Single-stranded DNA-binding protein presents a chemically mixed site: a sheet of strands on which exposed aromatic and aliphatic side chains lie among polar groups and charges of both signs. A binder has to cover the greasy patches while giving the neighbouring polar groups partners to replace the water they lose. The starting design is a three-helix minibinder of 65 residues. Nothing here is measured in a lab; every structure and every effect is a computed prediction.

Target sequence: MSINVIVASGNIGKDAEQRWTQNQKCIASFSLPVKQGFGEREKTSWVKCMLFGAKAEKLPQYLTKGIKVTVTGEFVMEEWTDQNGGKRSQPVIIVNDIDFGSSGNKQATQQHSEPEPDYDPSIPF

Starting design: REAADRARRLIREGDYEELRELADRILDEVADIFDYAYYYGDVSEDDREAARIGFIAWEIAEENQ

Structure prediction before any mutation:
Amino acid sequence: MSINVIVASGNIGKDAEQRWTQNQKCIASFSLPVKQGFGEREKTSWVKCMLFGAKAEKLPQYLTKGIKVTVTGEFVMEEWTDQNGGKRSQPVIIVNDIDFGSSGNKQATQQHSEPEPDYDPSIPF
Amino acid sequence: REAADRARRLIREGDYEELRELADRILDEVADIFDYAYYYGDVSEDDREAARIGFIAWEIAEENQ
Repeated sequence: MSINVIVASGNIGKDAEQRWTQNQKCIASFSLPVKQGFGEREKTSWVKCMLFGAKAEKLPQYLTKGIKVTVTGEFVMEEWTDQNGGKRSQPVIIVNDIDFGSSGNKQATQQHSEPEPDYDPSIPF
Repeated sequence: REAADRARRLIREGDYEELRELADRILDEVADIFDYAYYYGDVSEDDREAARIGFIAWEIAEENQ
């Protein structure tokens, strides 16, 4: 049994997508930019974060473009072959927990006189 | 698990109508499994694989409706 835990932070680039099965079960996803390196050598990897069930139902309303989040979960490079015979791959995080960085980002966000909307979000857990 | 292998096959073959139906069933089951296991901490490797490929299959089917 191997250890597989990833912790990554980033500002999401677009609103999370929420979807419903025929039996009203919810799934959701968003792309997280995971950065490595500095300056000209900085590399950004866009990782698909997958949410299932109650988290997928409740959290997407808070996962809007530009918000900073920290996720914990399991990392997998998922692979498949498309109908043209092309090999495709996608980095995936199956999310265990999400921490929203708006309050924890006071130093960075507040120092820019943020145009933050006045939200009172119930903590979604 | 055989559901993930079937989904991969349908993606290769381009049977998107059947893929959509299969993906919906996979994700419906997976959502319940993750909700239960989140509190009790026990998701099988087969169920993790089904979750990943089911989500990707669903997206592919949506793109090719």

In the starting model, binder helix 2 runs past target Thr21, Asn23, Lys25 and Ile27 toward Phe52. Helix 3 lies across the strands carrying target Met50, Glu78 and Trp80, and helix 1 reaches Glu78 and Thr81. This design is the current lead until a variant beats it, and each trial starts from the lead of the moment.

Trial 1 makes R52F and F55M, and the variant's predicted grip on the target is looser than before. In helix 3 of the lead, Arg52 lies against target Val76, Val92 and Ile94 and pairs with Glu78, while binder Phe55 covers target Ile27, Ala28, Ser29, Met50 and Phe52. The variant cannot be placed with confidence, so its contacts are unknown. Losing the charge, the ring or both could account for the drop.

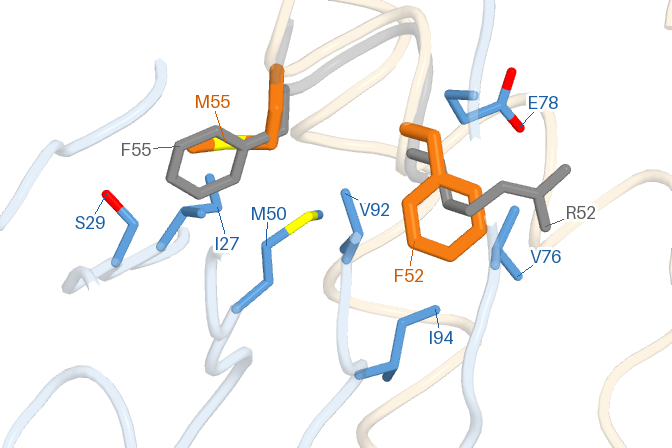
R52F and F55M near target Ile27, Met50, Glu78 and Ile94, with old side chains gray, new ones orange and target residues blue. Throughout, dashed lines are the polar contacts of just the one model drawn; some don't hold up in repeat predictions, and the text doesn't count them.

In trial 2, the R12A, F34Y mutant should bind the target more avidly than the current lead. Binder Ala12 in helix 1 still touches target Thr81, as the arginine does, and binder Tyr34 in helix 2 keeps the ring against target Phe52 and Ile94. Elsewhere, binder Arg8 gains a hydrogen bond to the backbone of target Glu79. That bond may help, but neither replacement can be credited alone. Both carry forward into the new lead.

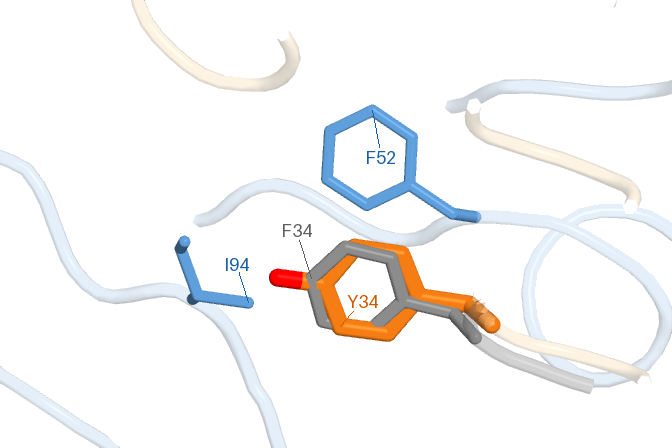
F34Y beside target Phe52 and Ile94.

Trial 3 pairs A31R with I56F, and predicted affinity goes down sharply. The lead's Ala31, in helix 2, sits against target Lys25, and its Ile56, in helix 3, meets target Glu78 and Trp80. No reliable arrangement emerges for the variant. Arginine would bring a positive charge close to a lysine, and either larger side chain might crowd the interface.

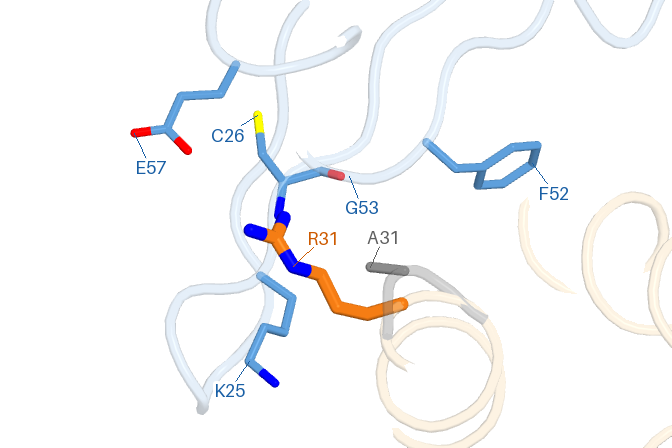
A31R laid onto the earlier design's pose, near target Lys25, Cys26 and Phe52.

Trial 4 combines I11L, R52N and F55T. Versus the current lead, this variant is probably the weaker binder in the prediction, and its position on the target is uncertain. Binder Ile11 in helix 1 touches target Trp80, a contact leucine might reshape. In helix 3, asparagine cannot reproduce the salt bridge to target Glu78, and threonine offers much less surface than a ring to the patch around target Met50.

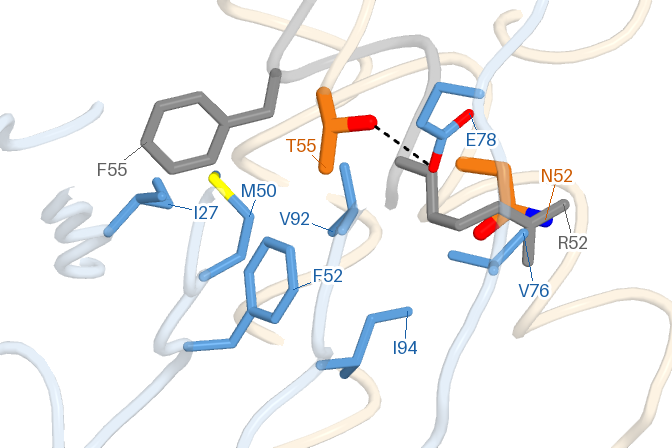
F55T and R52N with target Ile27, Met50, Phe52 and Glu78.

Trial 5 brings L27F and D28E into helix 2, and the modelled grip is much looser than before. Binder Leu27 rests on target Ile27, and binder Asp28 hydrogen-bonds to target Thr21 and Asn23. Both replacements keep the general chemistry but add size, which could upset a close fit. The variant has no dependable placement against which to check that idea.

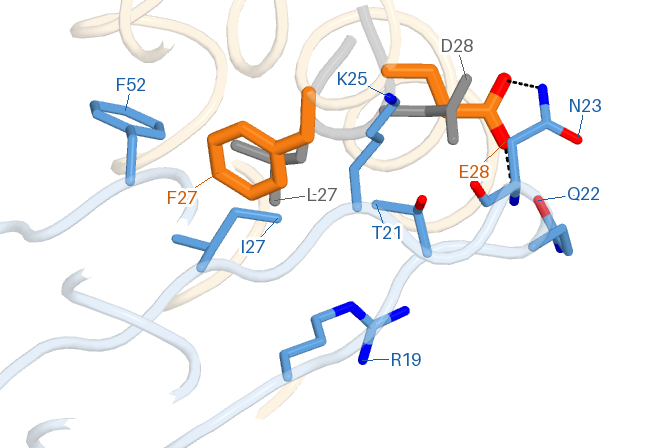
D28E and L27F near target Thr21, Asn23 and Ile27.

In trial 6, the A31G, Y34F mutant is expected to bind far less avidly than the current lead. Glycine removes the methyl group that meets target Lys25 and may destabilize helix 2. Phenylalanine restores the starting residue opposite target Phe52 and Ile94, removing only a hydroxyl. The new contacts are unresolved, and the two effects cannot be separated.

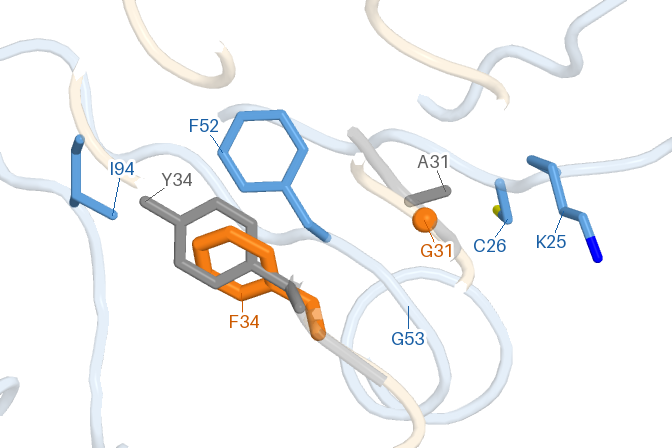
Y34F and A31G with target Lys25, Phe52 and Ile94.

Trial 7 makes Y16I, D24G and L27N, and predicted affinity falls steeply. Along helix 2 of the lead, Tyr16 hydrogen-bonds to target Gln83, Asp24 bonds to the backbone of target Gln22, and Leu27 covers target Ile27. The variant finds no convincing fit. It gives up hydrogen-bonding side chains and turns a hydrophobic contact polar, any of which could be costly.

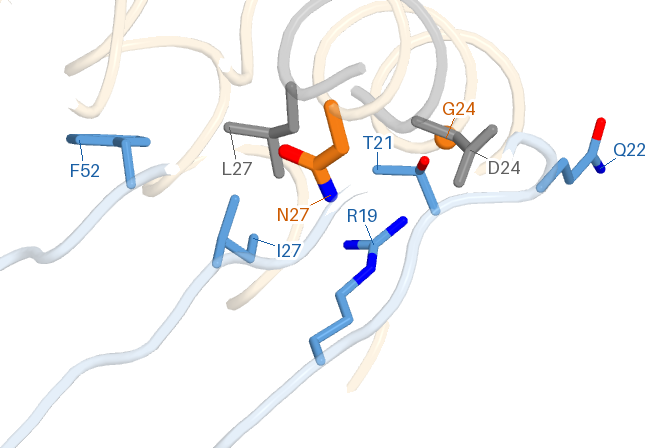
L27N and D24G laid onto the earlier design's pose, beside target Thr21, Gln22 and Ile27.

Trial 8 joins D28G to F55W. Versus the current lead, the variant is predicted to be much the weaker binder, and how it sits is unclear. Glycine has no side chain to bond with target Thr21 and Asn23. Tryptophan keeps binder position 55 aromatic, but its double ring may be too broad for the space by target Ile27, Ser29 and Met50.

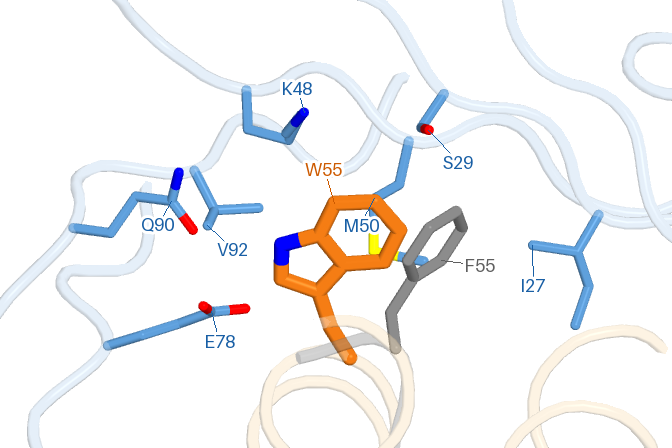
F55W among target Ile27, Ser29, Lys48 and Met50.

With Y34F and R48N in trial 9, the computed grip is looser than before. Binder Arg48 in helix 3 forms a salt bridge with target Glu74, which a short, neutral asparagine cannot supply. The ring facing target Phe52 and Ile94 again loses its hydroxyl. Without a trustworthy model of the complex, either loss remains a candidate.

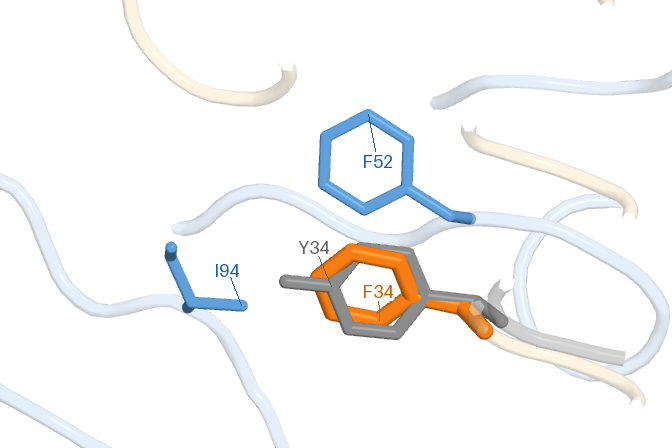
Y34F next to target Phe52 and Ile94.

In trial 10, the G14M, D24S mutant should, by prediction, bind far less avidly than the current lead. Binder Gly14, in the loop after helix 1, only grazes target Gln83, so its contacts explain little. Glycine may permit a turn that other residues strain. At binder position 24, serine may fall short of the target Gln22 backbone, although the variant's geometry is undetermined.

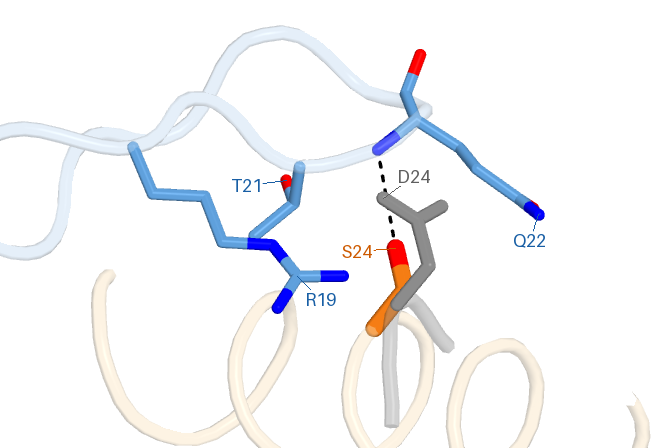
D24S near target Arg19, Thr21 and Gln22.

Trial 11 combines D24E, D28H and F55I, and predicted affinity goes down by a wide margin. Both binder aspartates facing the target stretch from Thr21 to Asn23 change shape, and a branched aliphatic side chain replaces the flat ring over target Met50 and Phe52. No clear binding arrangement results. Hydrogen bonding and packing may be disturbed together.

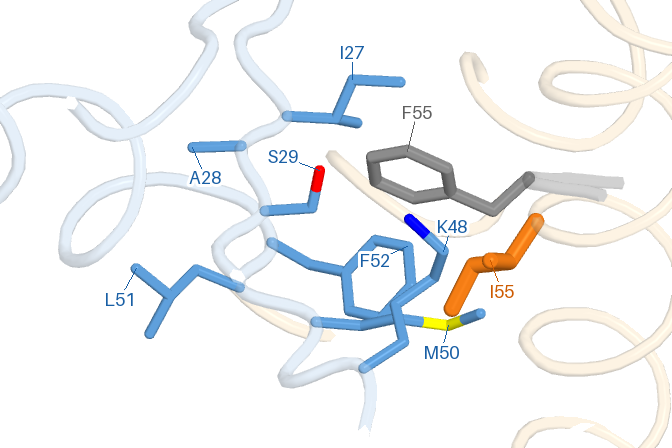
F55I laid onto the earlier design's pose, with target Ile27, Ser29, Met50 and Phe52.

Trial 12 makes D32E, I53A and F55S. Against the current lead, this variant is expected to be a far weaker binder, and it cannot be positioned reliably. Binder Asp32 in helix 2 pairs with target Lys25, and glutamate retains the charge for that. Binder Ile53 in helix 3 merely brushes target Glu78 and Trp80. Serine at binder position 55 would uncover a hydrophobic patch, a plausible cost that this trial does not isolate.

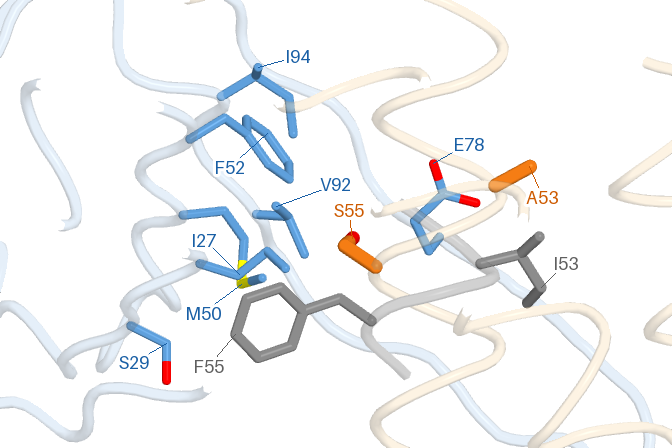
F55S and I53A near target Ile27, Met50, Phe52 and Glu78.

Trial 13 pairs G14L with E59D, and the predicted grip is far looser than before. Binder Glu59 in helix 3 bridges to target Lys48 while lying near the like charge of target Glu17. Aspartate shortens its reach, and leucine takes away the flexibility of the binder's loop glycine. The modelled complex is too uncertain to show which matters.

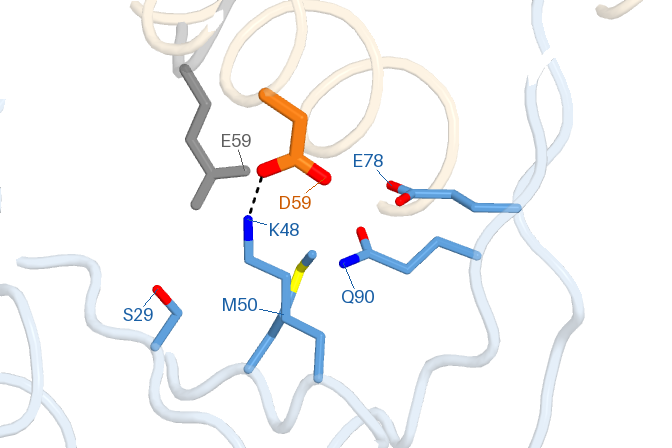
E59D with target Ser29, Lys48 and Met50.

In trial 14, the E13N, D24W, D28Q mutant is expected to bind much less avidly than the current lead. Binder Glu13 in helix 1 has only a glancing contact with target Gln83, whereas the two binder aspartates hydrogen-bond around target Gln22. The variant's contacts cannot be read, but a bulky indole and a longer amide may fit that polar turn poorly.

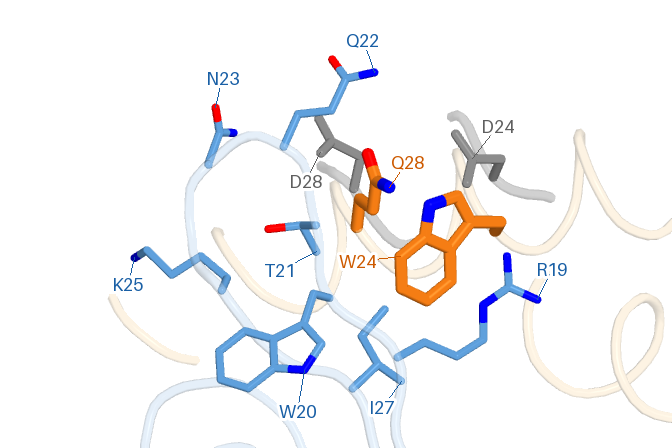
D28Q and D24W beside target Thr21, Gln22 and Asn23.

Trial 15 makes G14S, D28N and A31T, and predicted affinity drops heavily, with no settled placement. Each replacement is modest: the binder's loop gains a small side chain, the partner of target Thr21 and Asn23 becomes a neutral amide, and the residue against target Lys25 becomes branched. The result suggests that at least one of these positions has little tolerance, or that small costs accumulate.

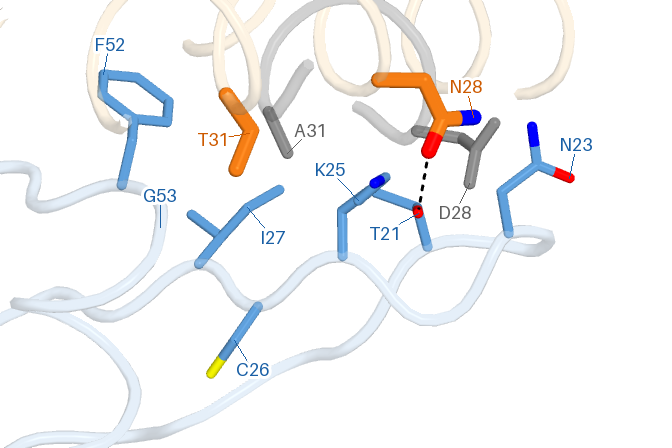
D28N and A31T near target Thr21, Asn23 and Lys25.

Trial 16 combines D24E, L27F and E59D. Versus the current lead, the variant is predicted to be the weaker binder. Its Glu24 keeps the hydrogen bond to the target Gln22 backbone but stops packing against that residue, and its Phe27 still meets target Ile27. Binder Asp59 adds a salt bridge to target Arg19 while keeping Lys48 as a partner and staying near Glu17. Elsewhere, binder Asp35 loses its contact with target Gly53. The lost packing may outweigh the added ion pair.

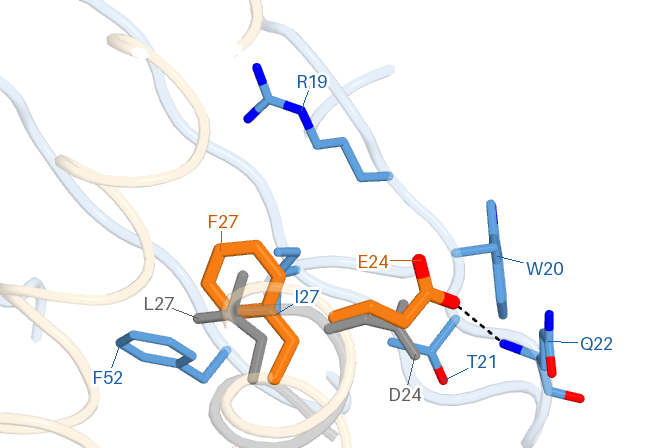
D24E and L27F with target Thr21, Gln22 and Ile27.

Trial 17 makes E2P, Y36T and F55Y, and the predicted grip is far tighter than before. Binder Tyr55 keeps the ring's contacts with target Ile27, Ala28, Ser29, Met50 and Phe52, and adds hydrogen bonds to target Arg19 and Ser29, including the serine's backbone. Elsewhere, binder Tyr40 gains contact with target Asn96, and binder Arg52 gains a salt bridge to target Glu74.

Binder positions 2 and 36, in helices 1 and 2, have no consistent target contact before or after. The tyrosine is therefore the most visible explanation, since it serves polar groups at the rim of the patch without giving up the ring, but the other replacements could act through the fold. All three carry forward into the new lead.

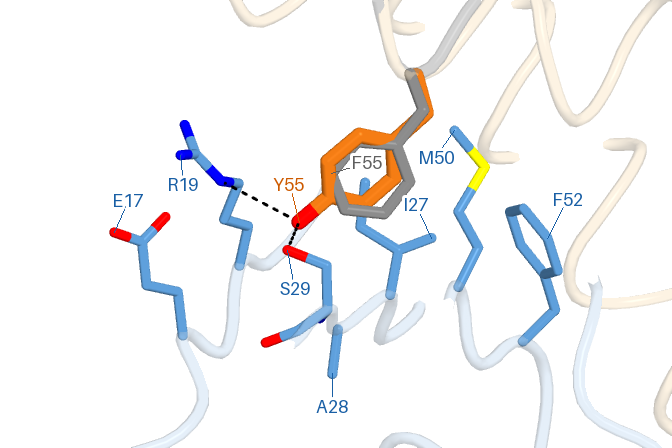
F55Y among target Arg19, Ile27, Ser29, Met50 and Phe52.

In trial 18, the L27W, D28W, Y40E mutant is expected to bind far less avidly than the current lead. Large indoles replace the smaller groups facing target Ile27, Thr21 and Asn23, and a carboxylate replaces the binder loop tyrosine lying on target Val95 and Asn96. Crowding and lost packing are both plausible, though no credible complex is available to confirm them.

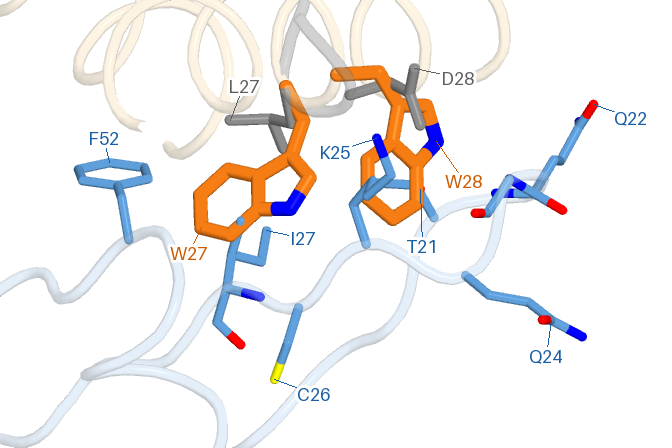
D28W and L27W laid onto the earlier design's pose, near target Thr21, Asn23 and Ile27.

Trial 19 combines R8M, G14K and D32E, and predicted affinity goes down sharply. Methionine lacks the charged group with which binder Arg8 engages target Glu78 and the backbone of Glu79. The binder also loses its loop glycine and lengthens the acid paired with target Lys25. The variant's placement is doubtful, so the cause stays open.

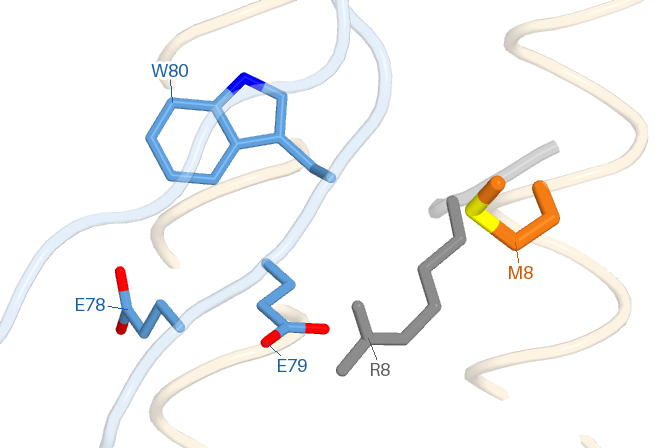
R8M beside target Glu78, Glu79 and Trp80.

The best design overall is the lead from trial 17, which carries E2P, R12A, F34Y, Y36T and F55Y. Its interface is modelled with confidence, and it is predicted to bind far better than the starting design.

Final design: RPAADRARRLIAEGDYEELRELADRILDEVADIYDTAYYYGDVSEDDREAARIGYIAWEIAEENQ

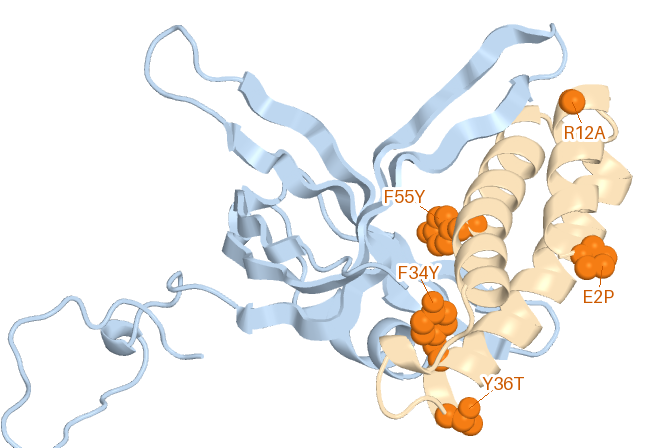
The whole final complex, with the target pale blue, the binder pale orange and the side chains that differ from the start as orange spheres.

For this target, the predictions favor hydrophobic cover edged with well-placed polar groups. At the centre, they favor tyrosine at binder position 55, with its ring over target Ile27, Met50 and Phe52 and its hydroxyl within reach of Arg19 and Ser29. Binder Tyr34 extends the cover to target Ile94, binder Leu27 meets target Ile27, and binder Ile56 and Ile60 rest on target Trp80.

Around that core, the favored design sets arginines at binder positions 8, 48 and 52 against the acidic patch of target Glu74 and Glu78. It offers short aspartates at positions 24 and 28 to the target turn from Thr21 to Asn23, and acids at positions 32, 59 and 62 to the target's Lys25, Lys48 and Arg19. It also keeps alanine at binder position 31 and glycine at 14.

The predictions disfavor variants that remove the ring at binder position 55 or swap it for an indole, strip out those arginines, replace Asp24 or Asp28 even conservatively, or alter Gly14, Leu27 or Ala31. Because every replacement is tested alongside others, these preferences describe combinations more securely than they describe any single residue.